Side-chain replacements in a minibinder against an HK97 gp10 family phage protein

The binder covers an exposed strand of the target, an HK97 gp10 family phage protein, together with the helices and loops beside it. The 63-residue starting design lays its own first strand along that edge.

Target sequence: MAGGSGRVRVDGLNKAVRALRKSGADMQDMSVLMHAIGMTVVLAARPEAPYLSGALQGTIRAGRGKTKAVVRAGSARVPYAGVEHYGWPAHNIPAHPFLTDALRSQQADIYDQLDRGLMAILAKNGLPD

Starting binder: EGLQLAMKDGFAYLYSNAYPDEPVVQRFDLDDGSADEPVPFSELSEEAQEEIRELVDDFDEDE

Predicted starting complex, target first:
């Protein structure tokens, strides 16, 4: 659906999830798709993250939600991901919004993966797209 | 710890719990590429806080 809003694609995802659950299909394929979408953001975000020791880049990772794509940055050893993303003017740290930059650069690829992935999952389960 | 992003329903929500003063949330529109200004979680309306709590509950360190 060219030129559609995110709400149109959201409706397709919600309809696909309901159809898959109704048919008794395992939601593992949805988890794989969500993880792949998250990885698209991870791979775009890593080169945008400020280089200090490489530790921040190494903390950027994707989760495996079934109805949402999740990306995390930071860890107990690297607690400054938010500070680097949004900045800390009182400490002269400028913002480096590496997740929003990644989202902006990957918008088309995210929607393409969602469309193709949902169609493939529905077809695999004998469901109309 | 750190920065979490969840993409759902045409939006991406960024939640930072490592910001120095308090948790902040930012919404990004995946359709038009616009980002709202980050806001302190405590300044959100009660309805918005409830929506974010649902997302934060799903931000656990599972897959």
């Amino acid at each position: 659906m060219a030129g559609g809003s995110g709400r149109v694609r959201v409706d397709g995802l919600n309809k696909a999830v309901r159809a898959l659950r109704k048919s008794g299909a395992d939601m593992q394929d949805m988890s794989v798709l969500m993880h792949a979408i998250g990885m698209t953001v991870v791979l775009a975000a890593r080169p945008e993250a400020p280089y200090l020791s490489g530790a921040l880049q190494g903390t950027i990772r994707a989760g495996r939600g079934k109805t949402k794509a999740v990306v995390r940055a930071g860890s107990a050893r690297v607690p400054y991901a938010g500070v680097e993303h949004y900045g800390w003017p009182a400490h002269n740290i400028p913002a480096h919004p590496f997740l929003t930059d990644a989202l902006r650069s990957q918008q088309a690829d995210i929607y393409d993966q969602l469309d193709r992935g949902l169609m493939a999952i529905l077809a695999k389960n004998g469901l109309p797209d | 710890e750190g920065l979490q992003l969840a993409m759902k329903d045409g939006f991406a929500y960024l939640y930072s719990n490592a910001y120095p003063d308090e948790p902040v949330v930012q919404r990004f529109d995946l359709d038009d590429g616009s980002a709202d200004e980050p806001v302190p979680f405590s300044e959100l309306s009660e309805e918005a806080q409830e929506e974010i709590r649902e997302l934060v509950d799903d931000f656990d360190e599972d897959e």

All structures and outcomes here come from computation, not from binding measurements. Each trial makes replacements in the binder and is compared with the template, the best design so far.

Trial 1. A6Y+L30Y replaces binder Ala6, which grazes target Lys68, Ala69 and Val70, and Leu30, which lies against target Tyr111 and hydrogen-bonds through its backbone to Gln107. Predicted affinity is lower. No reliable complex emerges; either ring might crowd its site.

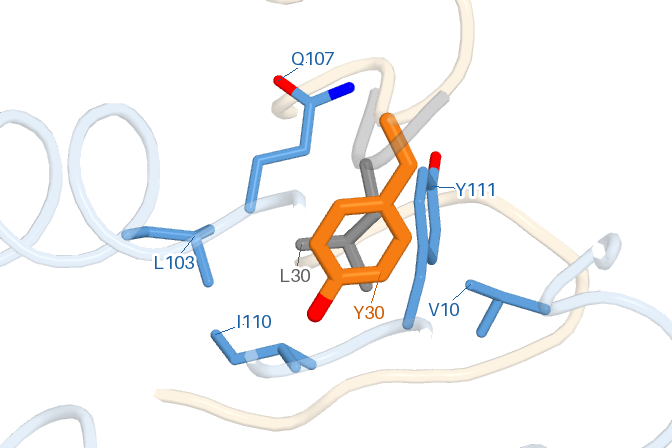
L30Y near target Gln107 and Tyr111, with the old side chain gray, the new one orange and target residues blue. Throughout, dashed lines are the polar contacts of just the one model drawn; the discussion ignores those that don't recur across predictions.

Trial 2. L5I changes a leucine that pairs backbones with target Val71 and touches Val71, Leu99 and Leu103. Predicted affinity is essentially unchanged, so the template stays. Isoleucine keeps all these contacts, suggesting that side-chain branching matters little here.

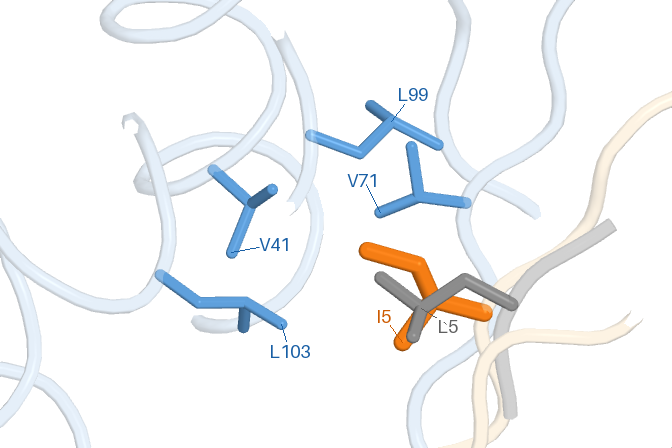
L5I among target Val71, Leu99 and Leu103.

Trial 3. Q26I+F28N+D60I alters binder Gln26, hydrogen-bonded to target Tyr86; Phe28, resting on target Thr100, Leu103 and Arg104; and Asp60, just reaching target Arg72. The predicted effect is strongly negative, with no dependable binding geometry. Losing a hydrogen-bonding side chain and an aromatic cover together may be responsible.

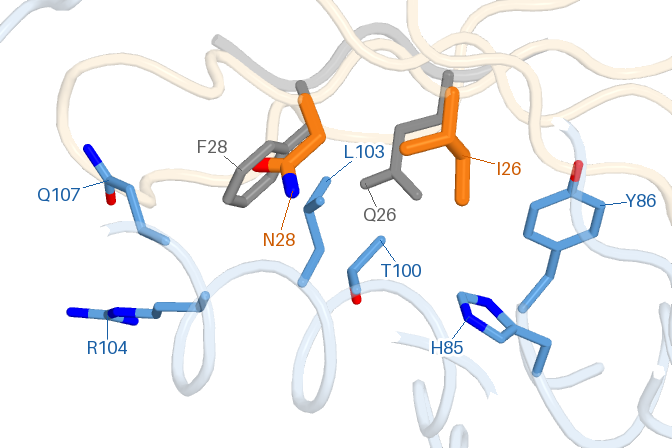
F28N and Q26I near target Tyr86, Thr100, Leu103 and Arg104.

Trial 4. G2P replaces a glycine in marginal contact with target Ala73. Predicted affinity is higher, and this design becomes the template. The proline rests against target Arg72, and its ring probably stiffens the entry to the binder's first strand.

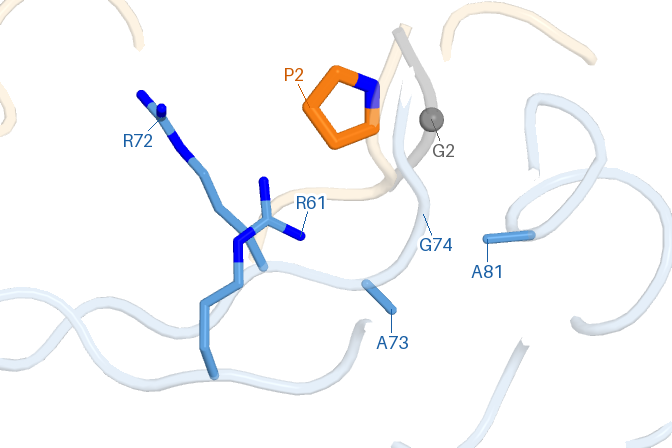
G2P beside target Arg72 and Ala73.

Trial 5. In L3D+D31S, binder Leu3 starts out backbone-paired with target Ala73 and nestled among Ala81, Gly82, His85 and Leu99. Binder Asp31, in this template, forms a salt bridge with target Arg7 and hydrogen bonds with Gly6, Arg7 and Gln107. The predicted effect is negative. Asp3 keeps the pairing and bonds to the target's Gly82 backbone but leaves His85 and Leu99, while Ser31 touches only target Tyr111. A charge plausibly suits the largely nonpolar pocket poorly, though the replacements are not separated.

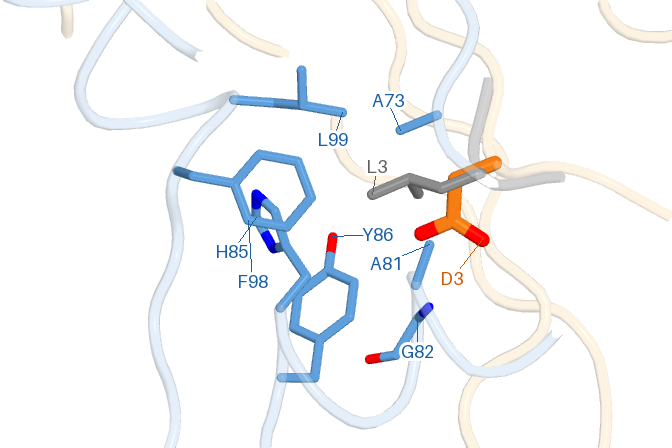
L3D among target Ala81, Gly82, His85 and Leu99.

Trial 6. L30R+D31G+F59L changes binder Leu30 and Asp31, both backbone-bonded to target Gln107, and Phe59, which covers target Gly63, Val70 and Arg72. Predicted affinity is much lower, and the binder cannot be placed with confidence. Adding an arginine and removing an acid near target Arg7 may be electrostatically unfavorable, but any of the three could contribute.

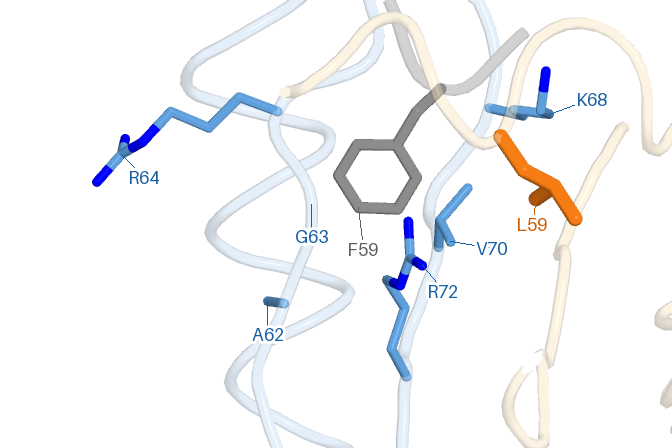
F59L near target Gly63, Val70 and Arg72.

Trial 7. F28A+D31R removes the binder's ring over target Thr100, Leu103 and Arg104 and reverses the charge facing target Arg7. The predicted effect is negative. Ala28 scarcely reaches target Leu103, and Arg31 contacts only target Tyr111. Both lost nonpolar cover and charge repulsion are plausible causes.

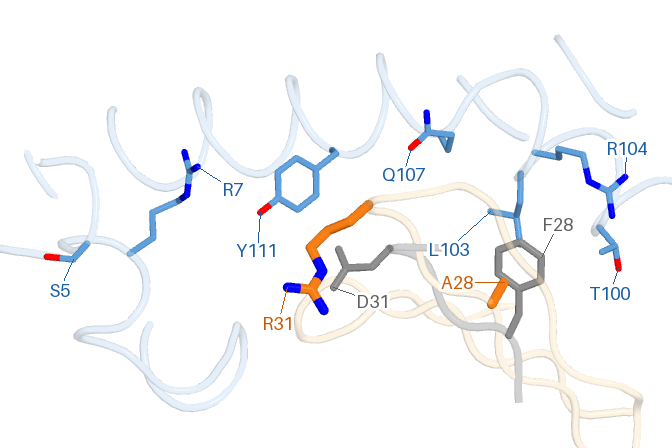
D31R and F28A near target Arg7, Leu103, Arg104 and Tyr111.

Trial 8. P2D+P20L+D31S replaces binder Pro2, against target Arg72; Pro20, brushing target Trp88; and Asp31, the partner of target Arg7. Predicted affinity is lower. Asp2 bonds to the target backbone at Ala81 and Gly82, Leu20 settles on target Trp88, and Ser31 keeps only the bond to target Gln107. The gains apparently fail to offset the losses, which may include proline's rigidity.

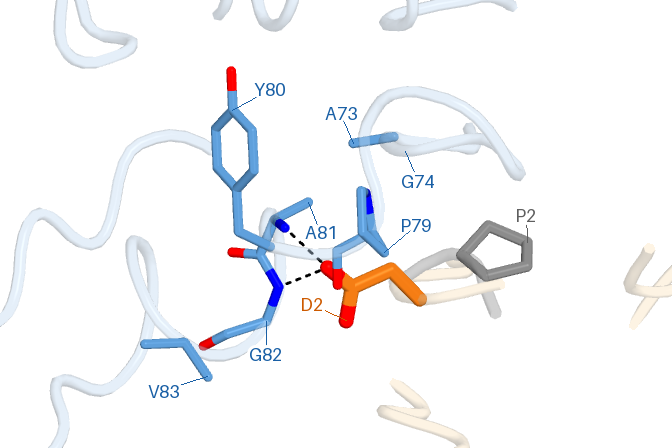
P2D beside target Ala81 and Gly82.

Trial 9. L5V+D31S+E61H shortens the leucine touching target Val71, Leu99 and Leu103, removes the acid paired with target Arg7, and changes a glutamate with no steady partner. The predicted effect is neutral, and the template stays. Val5 retains its backbone pairing and target Leu99, Ser31 contacts target Gln107 and Tyr111, and His61 remains free. The salt bridge thus seems dispensable in this combination, which cautions against blaming D31S for earlier losses.

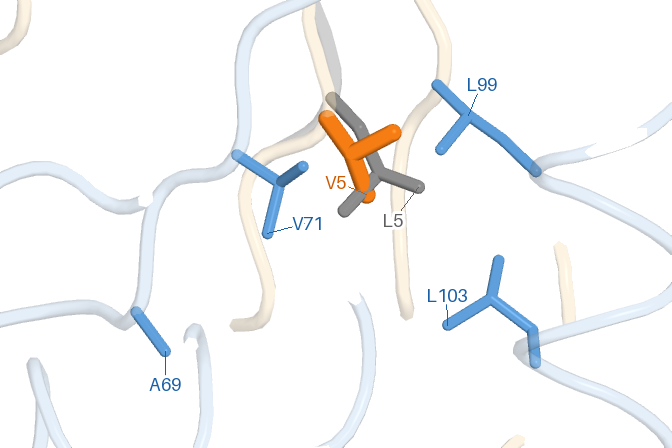
L5V near target Val71, Leu99 and Leu103.

Trial 10. A6V+S16A+A18M changes binder Ala6, at the fringe of target Lys68 to Val70; Ser16, against target Tyr86; and Ala18, which lacks a stable contact. Predicted affinity is higher, and all three enter the template. Val6 meets target Lys68 and Val70, Ala16 stays on target Tyr86, and Met18 reaches target Gly82 and Val83. Added nonpolar contact and valine's preference for strands may both help, but no single replacement can be credited.

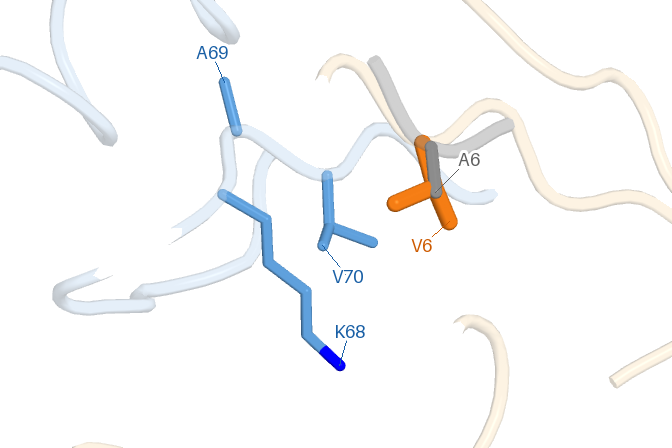
A6V beside target Lys68, Ala69 and Val70.

Trial 11. E1M+L3F+K8Y replaces binder Glu1, now salt-bridged to target Arg61; Leu3, in the pocket by target His85, Phe98 and Leu99; and Lys8, against target Lys68. The predicted effect is negative. Met1 finds no partner, Phe3 trades target Phe98 for Tyr86, and Tyr8 adds a hydrogen bond to target Asn14. Binder Pro2 also loses contacts, so the ring or the missing salt bridge may displace the start of the chain.

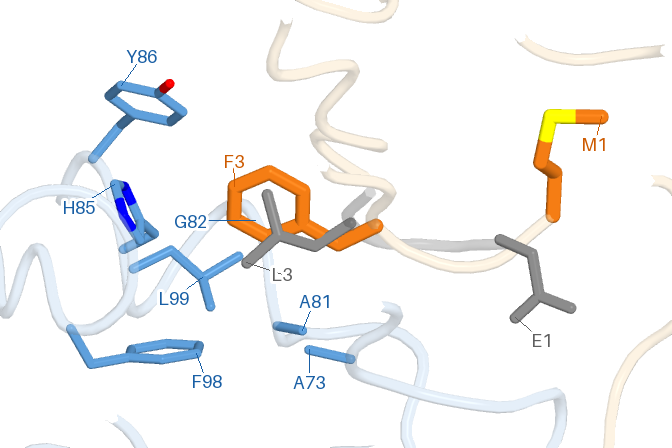
L3F and E1M, with target His85, Tyr86, Phe98 and Leu99.

Trial 12. L30F enlarges a leucine that here touches target Leu103 and is backbone-bonded to Gln107. Predicted affinity is far lower. The phenylalanine keeps both contacts and adds target Ile110 and Tyr111, while the distant binder Glu1 loses its salt bridge. The local contacts do not explain the drop, although the ring may shift the whole binder.

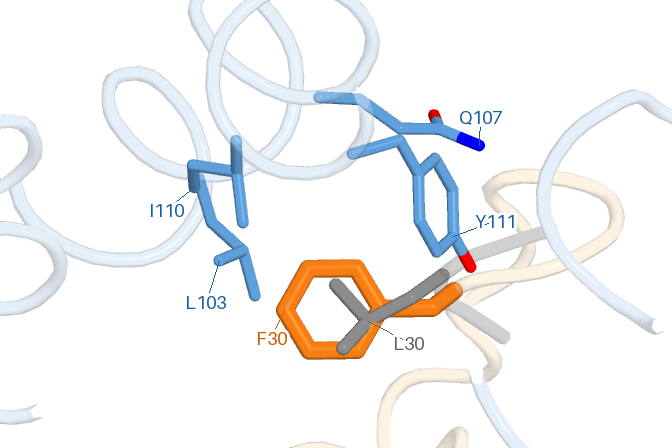
L30F among target Leu103, Gln107, Ile110 and Tyr111.

Trial 13. Q4H replaces a glutamine lying along target Arg72. The predicted effect is negative. Histidine touches the same arginine, and the contacts offer no clear explanation.

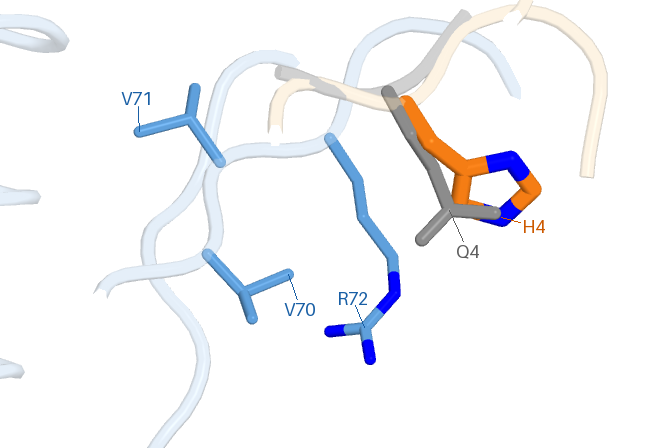
Q4H beside target Arg72.

Trial 14. L5A+M7L changes binder Leu5, now against target Val41, Val71 and Leu103, and Met7, against target Ile37, Val41 and Ala69. Predicted affinity is higher, and the pair is carried forward. Ala5 keeps only its backbone bond to target Val71, while Leu7 stays paired with target Ala69 and reaches Leu103. Elsewhere, binder Phe11 and Asp29 engage target Arg7. Less bulk may let the binder seat better, though neither replacement is tested alone.

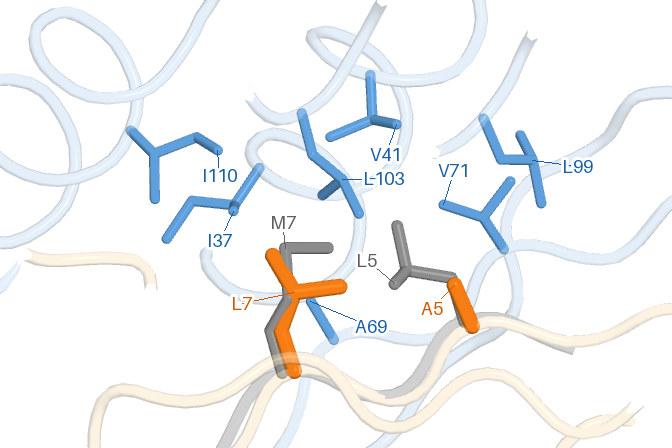
M7L and L5A near target Val41, Ala69, Val71 and Leu103.

Trial 15. L30T+L55P replaces binder Leu30, in contact with target Gln107 and Tyr111, and Leu55, whose backbone bonds to target Lys68. Predicted affinity is lower. Thr30 hardly reaches Gln107, Pro55 makes no lasting contact, and binder Phe11 and Asp29 release target Arg7. Threonine may fill the site poorly, and proline may distort the binder's helix.

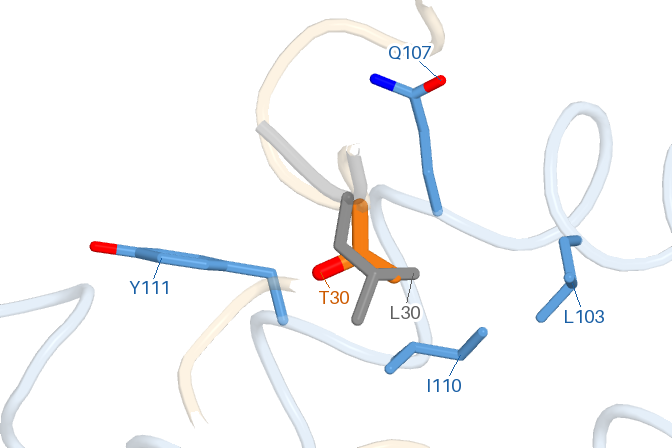
L30T near target Gln107 and Tyr111.

Trial 16. L30A trims the same leucine beside target Gln107 and Tyr111. The predicted effect is negative. Alanine preserves both contacts, but binder Asp31 loses its salt bridge to target Arg7 and hydrogen bond to Tyr111. Leucine's size may position this loop, consistent with the lower predicted affinity of every design with a larger or smaller residue here.

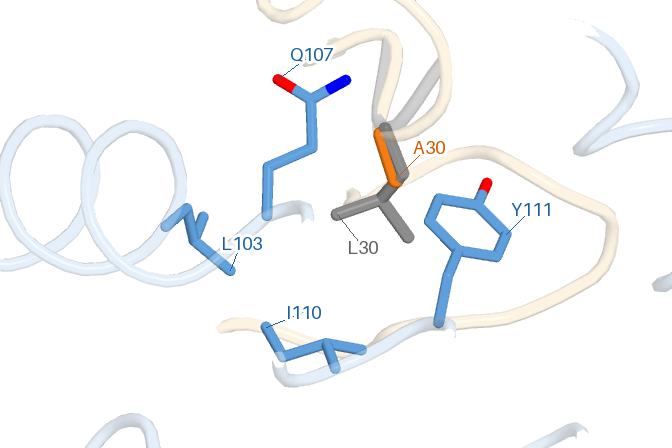
L30A near target Gln107 and Tyr111.

The best design is that of trial 14. It carries G2P+L5A+A6V+M7L+S16A+A18M and has a confidently modelled interface, with predicted affinity far higher than at the start.

Final binder: EPLQAVLKDGFAYLYANMYPDEPVVQRFDLDDGSADEPVPFSELSEEAQEEIRELVDDFDEDE

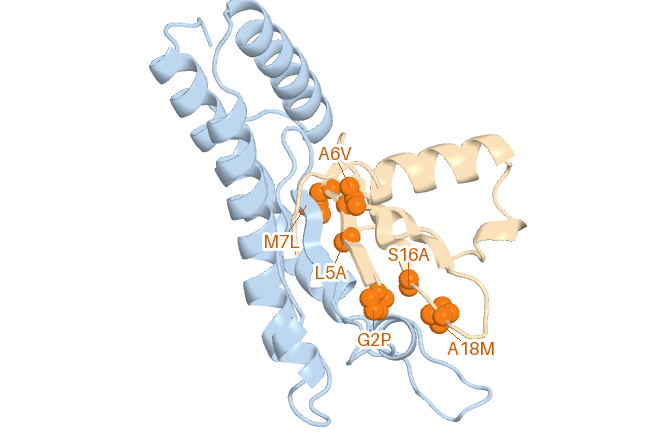
The final complex, with the target pale blue, the binder pale orange and side chains that differ from the start as orange spheres.

The predictions favor a binder strand whose positions 3, 5 and 7 pair with the backbone of target Ala73, Val71 and Ala69. Along it they favor proline at 2, leucine in the pocket at 3, glutamine over histidine at 4 and valine at 6. Position 5 tolerates several aliphatic residues, with alanine doing best alongside Leu7.

On the target's helices, the favored design sets binder Ala16, Met18 and a hydrogen-bonding Gln26 around Tyr86, and binder Phe28 over Leu103 and Arg104. Leucine is preferred at 30, beside target Tyr111. Binder Asp29 and Asp31 complement target Arg7, although Asp31 is not always needed.

The clearest replacements to avoid are phenylalanine and alanine at 30. Evidence from combined replacements also argues against a charge or ring at 3, a small residue at 28 and arginine at 30 or 31. Extra contacts alone do not ensure higher predicted affinity.